Antibody variants against a DUF3303 domain-containing protein

The target was a DUF3303 domain-containing protein, possibly a single domain of it. The modelled site was a largely helical, acidic surface bordered by a strand.

Target sequence: MPYLLVNIYFPPHKGQEIGKKTLEVFQKFPEDPSIAKRVLQGAVMRTKNGILSMSVSEIPEGKLEEAIDRTNELLDAFSEIEGVNAEVLTVATLVEAMEMIGLKMPS

Starting antibody Fv: VH: QVQLVQSGAEVKKPGASVKVSCKASGYTNDTAYDHWVRQAPGQGLEWMGRIFLVDGTAKYAPRLQDRVTMTRDTSTSTVYMELSSLRSEDTAVYYCARSQSFYNLEYWGQGTTVTVSS VL: DVVMTQSPLSLPVTLGQPASISCKSSQSLVNRNGHNTLHWFQQRPGQSPRRLIYKASNRDSGVPDRFSGSGSGTDFTLKISRVEAEDVGVYYCMQSLELPLTFGQGTRLEIK

Structure prediction before any mutation:
Amino acid sequence: MPYLLVNIYFPPHKGQEIGKKTLEVFQKFPEDPSIAKRVLQGAVMRTKNGILSMSVSEIPEGKLEEAIDRTNELLDAFSEIEGVNAEVLTVATLVEAMEMIGLKMPS
Amino acid sequence: QVQLVQSGAEVKKPGASVKVSCKASGYTNDTAYDHWVRQAPGQGLEWMGRIFLVDGTAKYAPRLQDRVTMTRDTSTSTVYMELSSLRSEDTAVYYCARSQSFYNLEYWGQGTTVTVSS
Amino acid sequence: DVVMTQSPLSLPVTLGQPASISCKSSQSLVNRNGHNTLHWFQQRPGQSPRRLIYKASNRDSGVPDRFSGSGSGTDFTLKISRVEAEDVGVYYCMQSLELPLTFGQGTRLEIK
Repeated sequence: MPYLLVNIYFPPHKGQEIGKKTLEVFQKFPEDPSIAKRVLQGAVMRTKNGILSMSVSEIPEGKLEEAIDRTNELLDAFSEIEGVNAEVLTVATLVEAMEMIGLKMPS
Repeated sequence: QVQLVQSGAEVKKPGASVKVSCKASGYTNDTAYDHWVRQAPGQGLEWMGRIFLVDGTAKYAPRLQDRVTMTRDTSTSTVYMELSSLRSEDTAVYYCARSQSFYNLEYWGQGTTVTVSS
Repeated sequence: DVVMTQSPLSLPVTLGQPASISCKSSQSLVNRNGHNTLHWFQQRPGQSPRRLIYKASNRDSGVPDRFSGSGSGTDFTLKISRVEAEDVGVYYCMQSLELPLTFGQGTRLEIK
């Protein structure tokens, strides 16, 4: 499982509060590539359910539980903000998905 | 909303093993932890360990780590707790409980009574 | 291990009167986000535990507002403003700052 997807949904009027919290979180929890290497950090889009901030991290072999524990600690910081919902998902790559069905990606 | 349903009561002799199951239904999250907590008759709650549902990695209470094993079967959404080398002081109600978001035993099974007697 | 100490261990209360339960931890339960990682559970006779309060002061869904939690650091309190018959049971605090998760000894609430 090489990738972890973190989605944070919030009401549009909470954007300033989310932004300030994000700065606090980056200071308290600096990136540690030995646990999770960020690939996409806070890509933002509008959805019918509010604003979505999406992040993707590559997880070193054997570090998945540690990465999820750290991610949950980071997301705990955002739980103070009313209307915030978050989800943490594991994501298979196309290569991994093809291998599950017995197919091989071209080199 | 998650529901946790455990296997039925067990009567065991000292030195045997017991394996208790916990099946989850409803809205589930793969990145959750299932915990086991036991309660001896008339006593308080003792945390036994947890299992990470994504990869089956477990962490155990130090007092029990030599005797407890937790596993999961993702195809049936079921977690198992096995306690070996049973003693009379292992007589207790065994609960599974789930931590689905940040915290922290949000959902509990109905409990499984394990009686260890000679 | 973090040691959790409750008082009183037995709490007889007259119906309709307030009740207060203390929980003290052997170390601060404040995490890096400034949140108290202390939770309260109710166990009614013959039932599984049920979470009432998470992170010291937040009521779970469906928990009556006569239940409230307060405190910070090492000292925490669960209050019931007006005890009702269905409140009979044992109340536990639990810390989740670090493993192993640890509970207080329990406070048995009874109607006089």

Numbering is sequential along each chain rather than by an antibody scheme. The target's helical face carried the acids Glu65, Asp69, Glu73, Asp76 and Glu80 among nonpolar Leu64, Ile68 and Leu75, with Lys28, Phe29 and the strand from Ala86 to Thr90 completing the site. All structures and binding outcomes here came from computed predictions, not measurements.

1. Heavy-chain Ser101Leu, in CDR-H3, ranked better than the start and became the running best. The starting antibody could not be placed reliably on the target, whereas the mutant settled with Leu101 against target Ala86. A larger nonpolar side chain plausibly suited this patch of strand better than a small hydroxyl.

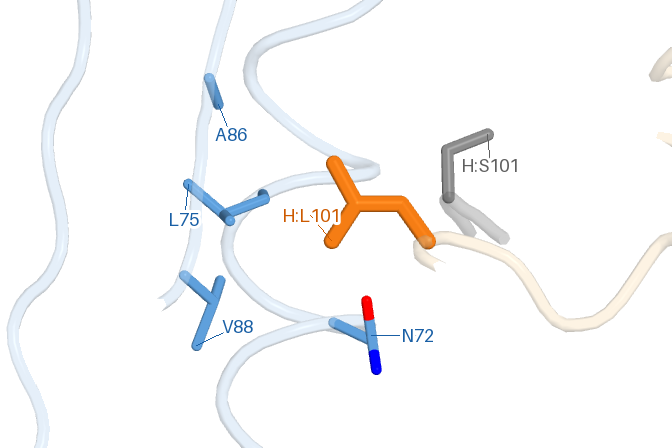
Heavy-chain Ser101Leu near target Leu75, Ala86 and Val88, with the old side chain gray, the new one orange and target residues blue. Each close-up shows one of several predicted models, with close polar atoms joined by dashes; the text follows the consensus of the predictions, so the two can differ.

2. Light-chain His35Lys, in CDR-L1, reduced predicted binding and was dropped. Histidine had hydrogen-bonded to target Asp76, including its backbone, and to Glu80, while resting against Ala77. With lysine, the binding orientation became uncertain. Positive charge alone apparently could not replace the ring's fit between these acids.

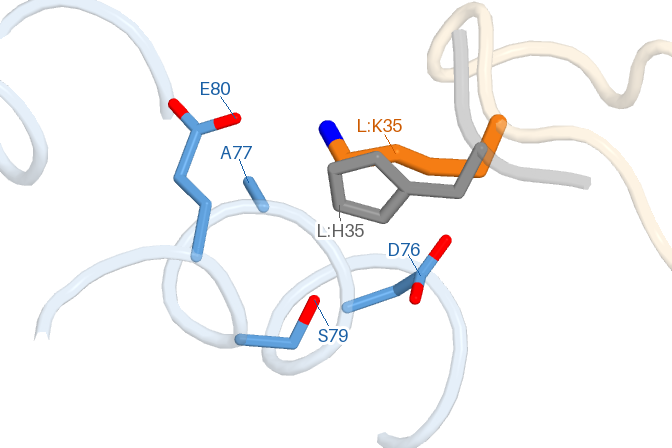
Light-chain His35Lys beside target Asp76, Ala77 and Glu80.

3. Heavy-chain Tyr33Phe in CDR-H1 and Lys59Arg in CDR-H2 together increased predicted affinity, and both were carried forward. Position 33 gave up its hydrogen bond to target Glu65 but stayed against that residue and reached nonpolar Ile68. Arg59 formed a salt bridge with Glu65, which lysine had only grazed. The heavy-chain Phe102 backbone also gained a hydrogen bond to target Asn72. Either mutation could have supplied the benefit.

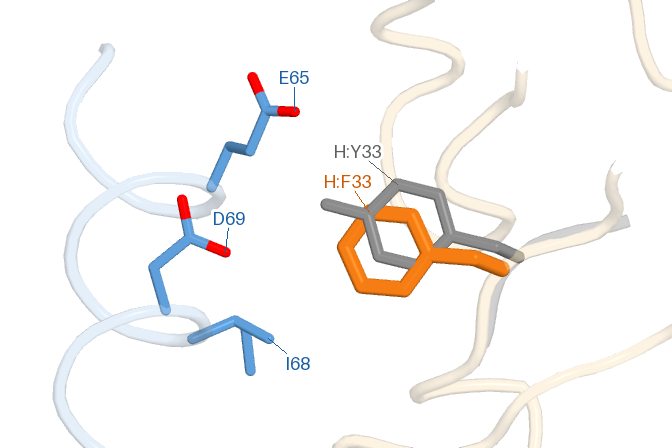
Heavy-chain Tyr33Phe beside target Glu65, Ile68 and Asp69.

4. Light-chain Arg32Tyr, in CDR-L1, left predicted binding essentially unchanged and was not kept. Arginine's salt bridge to target Glu73 disappeared, but tyrosine lay against Lys28 and Phe29 and bonded to Lys28 through its backbone. Light-chain Asn33 also gained a hydrogen bond to target Lys28, so gains and losses may have cancelled.

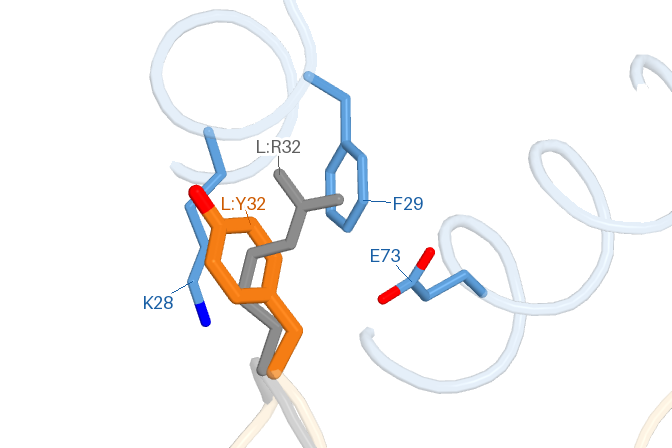
Light-chain Arg32Tyr beside target Lys28, Phe29 and Glu73.

5. Heavy-chain Phe102Gln, in CDR-H3, with light-chain His35Gly ranked far worse and was discarded. Phe102 had covered target Leu75 and Asp76, while His35 had bridged Asp76 and Glu80. Without these rings, no dependable arrangement of the complex emerged. Stripping neighboring supports from one stretch of helix was the likely cause, though their shares could not be separated.

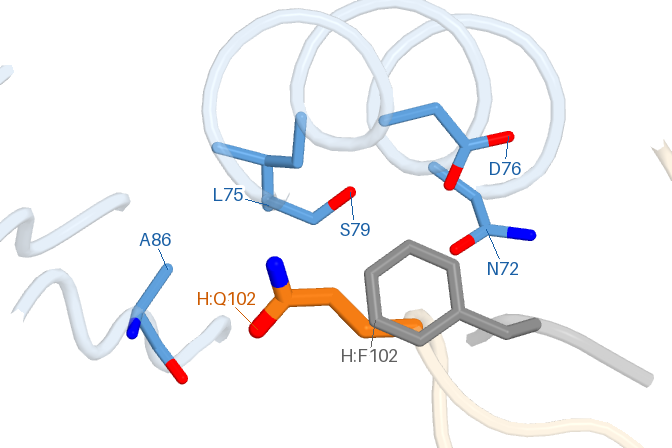
Heavy-chain Phe102Gln beside target Asn72, Leu75 and Asp76.

6. Heavy-chain Asn29His in CDR-H1 with Thr57Met in CDR-H2 was computed to be unfavorable, and neither was retained. Asn29 had hydrogen-bonded to the backbone of target Val88, whereas histidine only brushed Glu87 and Val88. Methionine touched target Glu65 as threonine had. Heavy-chain Thr31 traded its bonds to target Thr90 for contact with Leu89, and heavy-chain Phe102 lost its bond to Asn72. Poorer hydrogen bonding along the strand may have contributed.

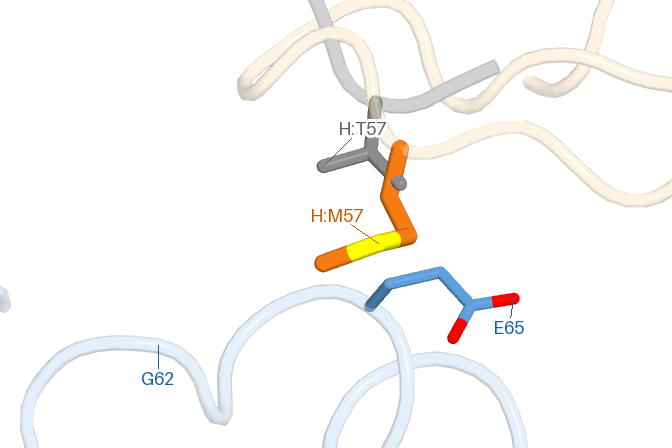
Heavy-chain Thr57Met beside target Gly62 and Glu65.

7. Heavy-chain Asp55Tyr, in CDR-H2, with light-chain His35Asn decreased predicted affinity, so the running best stood. Tyr55 leaned on target Leu64, and Asn35 held Asp76 but no longer reached Glu80. Despite some new packing elsewhere, the heavy chain lost the contacts of Phe33 with target Ile68, Arg59 with Glu65 and Phe102 with Asn72. The cost could have arisen in either chain.

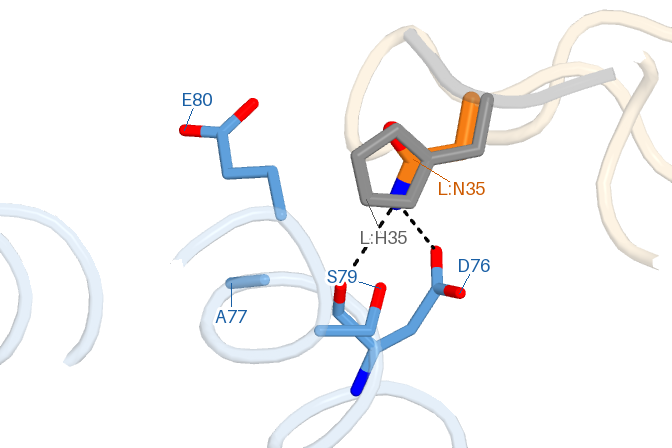
Light-chain His35Asn beside target Asp76 and Glu80.

8. Light-chain Asn33Tyr, in CDR-L1, ranked worse and was set aside. Asparagine had hydrogen-bonded to target Asp76 and the Glu73 backbone. Tyrosine instead lay against Lys28, Phe29 and Glu73, with a backbone bond to Lys28. Light-chain Asn31 gained a bond to target Glu73, but neighboring Arg32 lost its salt bridge there and its bond to Lys28. The bulky ring seemingly disturbed the loop's polar network.

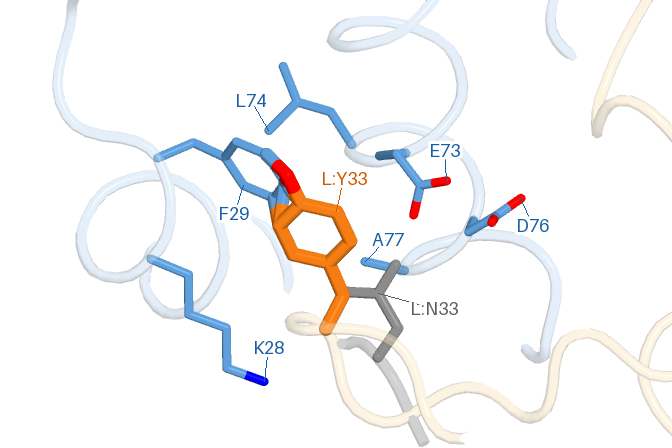
Light-chain Asn33Tyr beside target Lys28, Phe29, Glu73 and Asp76.

9. Heavy-chain Tyr103Asn, in CDR-H3, with light-chain His35Arg reduced predicted binding and was not adopted. Tyr103 had hydrogen-bonded to target Asp69, which the shorter asparagine scarcely reached. Arg35 formed salt bridges with target Asp76 and Glu80 and a hydrogen bond to Ser79, but lacked histidine's bond to the Asp76 backbone. Heavy-chain Phe102 again lost its bond to Asn72. The added charge pairing apparently did not offset the losses.

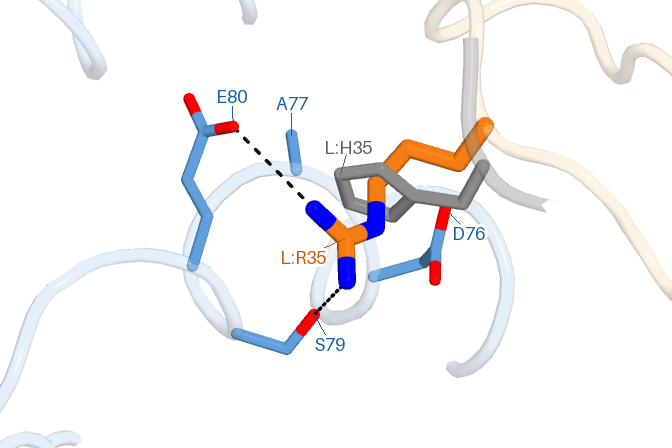
Light-chain His35Arg beside target Asp76, Ser79 and Glu80.

10. Heavy-chain Phe102Tyr ranked about level with the running best, which kept phenylalanine. Tyrosine remained against target Leu75 but lost the Asp76 contact and the backbone bond to Asn72. This suggested that aromatic contact with Leu75 mattered more than either.

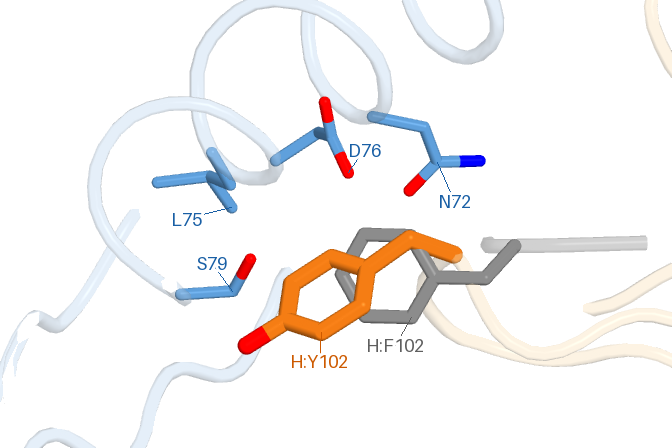
Heavy-chain Phe102Tyr beside target Asn72, Leu75 and Asp76.

11. Heavy-chain Phe52Leu and Arg59Lys, both in CDR-H2, greatly increased predicted affinity and gave the new running best. Leu52 preserved the contacts with target Leu64 and Ile68 and added Glu65. The restored Lys59 now lay along Glu65 and maintained the salt bridge. Heavy-chain Thr31 exchanged its bonds to target Thr90 for contact with Leu89, and heavy-chain Phe102 lost its bond to Asn72. These same shifts had occurred in mutant 6, so they were unlikely to explain that decline alone. The smaller leucine may have let the loop seat better, but it was not tested separately.

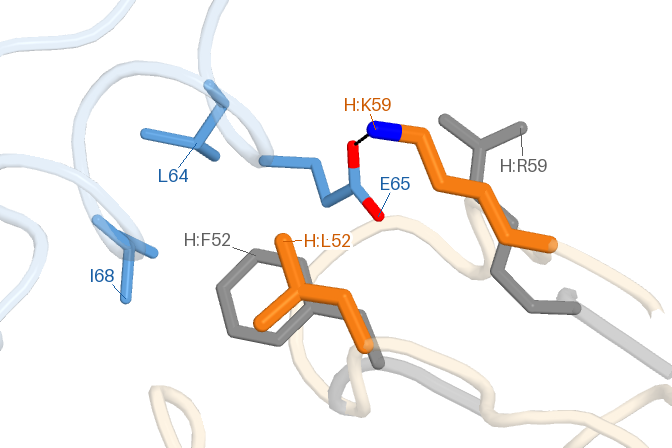
Heavy-chain Phe52Leu and Arg59Lys beside target Leu64, Glu65 and Ile68.

12. Heavy-chain Asp30Gly in CDR-H1 with Val54Leu in CDR-H2 was computed to be unfavorable and was dropped. Glycine gave up aspartate's hydrogen bond to target Thr90, while Leu54 met Leu64 and Thr90 just as valine had. Heavy-chain Asn29 picked up contact with target Leu89. The missing bond, a more flexible loop or crowding by leucine could each have been responsible.

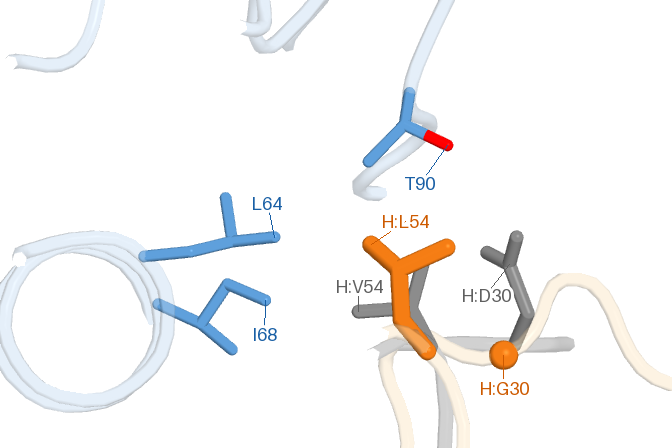
Heavy-chain Val54Leu and Asp30Gly beside target Leu64, Ile68 and Thr90.

13. Light-chain His35Ser and Thr37Ser, both in CDR-L1, ranked worse, leaving the running best in place. Ser35 only skimmed target Asp76 and lost Glu80, and light-chain Asn33 lost its own bond to Asp76. Position 37 had no lasting target contact before or after. Serine was probably too short at position 35, although an indirect effect from position 37 remained possible.

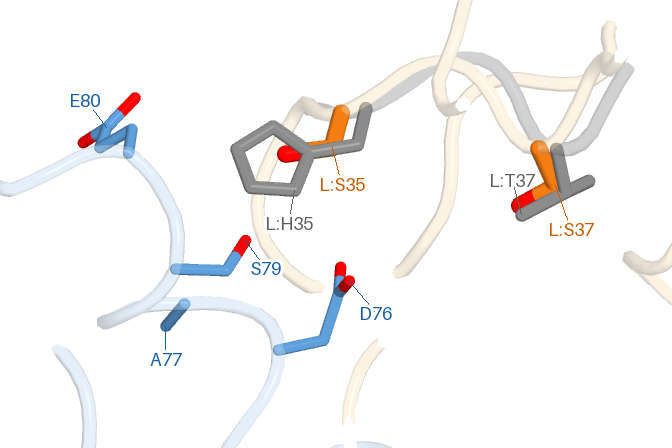
Light-chain His35Ser and Thr37Ser with target Asp76 and Glu80.

14. Heavy-chain Leu52Arg and Phe102Tyr sharply reduced predicted binding and were discarded. Arg52 touched target Glu65 and Ile68 but not Leu64, and heavy-chain Phe33 came away from both Glu65 and Ile68. Tyr102 preserved the contacts with target Leu75, Asp76 and Ser79. New bonds to the target backbone elsewhere did not compensate. Since Phe102Tyr alone had been neutral in an earlier background, the likelier cause was a long, charged side chain on the nonpolar patch.

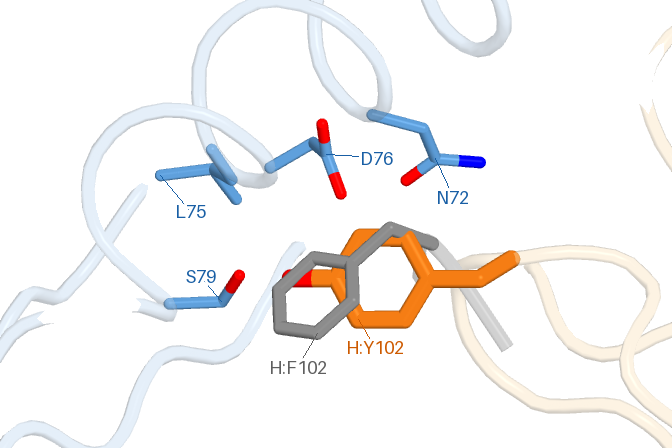
Heavy-chain Phe102Tyr beside target Leu75, Asp76 and Ser79.

15. With heavy-chain Lys59Asn and light-chain Lys55Arg, in CDR-L2, predicted affinity decreased, and neither was kept. Asn59 offered target Glu65 a hydrogen bond in place of lysine's packing and salt bridge. Arg55 reproduced the salt bridge to target Asp76 and the hydrogen bond to Ser79. The contacts thus pointed to position 59, without isolating it.

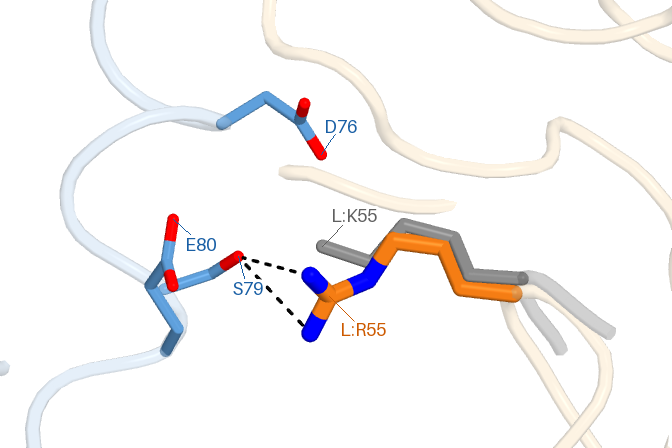
Light-chain Lys55Arg beside target Asp76, Ser79 and Glu80.

16. Heavy-chain Phe33Tyr with Asp55Leu ranked worse and was not retained. Tyr33 hydrogen-bonded to target Asp69 instead of resting on Glu65 and Ile68, while Leu55 kept the Leu64 contact and added Glu65. Heavy-chain Thr57 switched from packing to hydrogen bonding at target Glu65, and heavy-chain Lys59 lost its hold on that acid, salt bridge included. The new interactions appeared to be worth less than those they displaced.

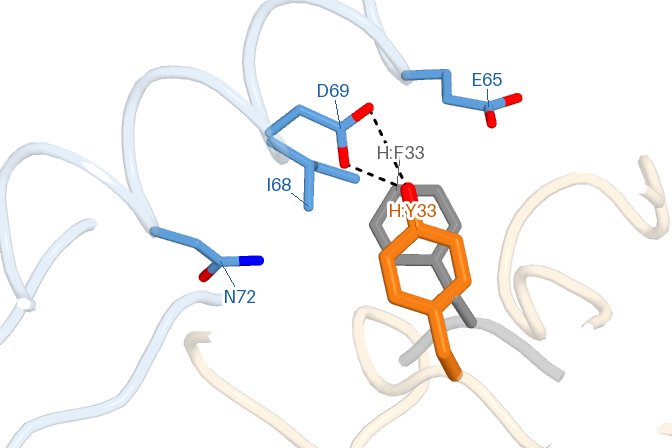
Heavy-chain Phe33Tyr beside target Glu65, Ile68 and Asp69.

Mutant 11 was the best overall, differing from the start by heavy-chain Tyr33Phe, Phe52Leu and Ser101Leu. It ranked far better than the start, and its interface was predicted with moderate confidence.

Final sequence: VH: QVQLVQSGAEVKKPGASVKVSCKASGYTNDTAFDHWVRQAPGQGLEWMGRILLVDGTAKYAPRLQDRVTMTRDTSTSTVYMELSSLRSEDTAVYYCARSQLFYNLEYWGQGTTVTVSS VL: DVVMTQSPLSLPVTLGQPASISCKSSQSLVNRNGHNTLHWFQQRPGQSPRRLIYKASNRDSGVPDRFSGSGSGTDFTLKISRVEAEDVGVYYCMQSLELPLTFGQGTRLEIK

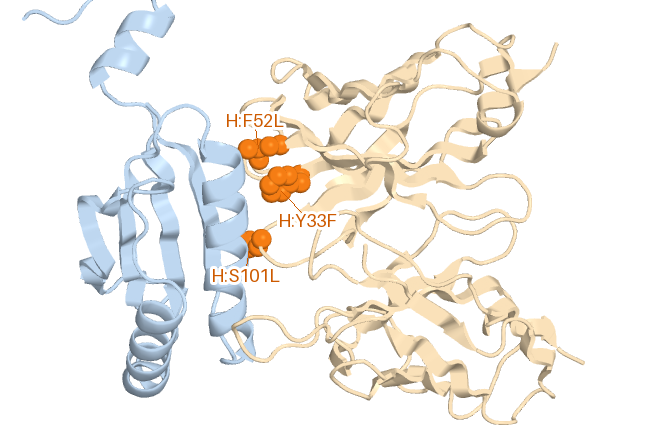
The whole final complex, with the target pale blue, the binder pale orange and side chains that differ from the start as orange spheres.

In the heavy chain, the predictions favored nonpolar side chains over the target's nonpolar patches: Leu101 at Ala86, phenylalanine or tyrosine at position 102 over Leu75, and Leu52 with Phe33 around Leu64 and Ile68. They also favored designs with a positive residue at heavy-chain position 59 facing target Glu65, and with heavy-chain Asn29 and Asp30 hydrogen-bonding to the strand. Most of these preferences were inferred from paired mutations.

In the light chain, the predictions favored compact hydrogen-bonding side chains, with His35 spanning target Asp76 and Glu80 and Asn33 holding Glu73 and Asp76. Light-chain Lys55 added a salt bridge to Asp76, and position 32 accepted arginine or tyrosine. The predictions argued against replacing light-chain His35, even with a positive residue, against a bulky ring at light-chain position 33, and probably against arginine at heavy-chain position 52. On this acidic surface, added positive charge appeared to be no substitute for shape and hydrogen-bond geometry.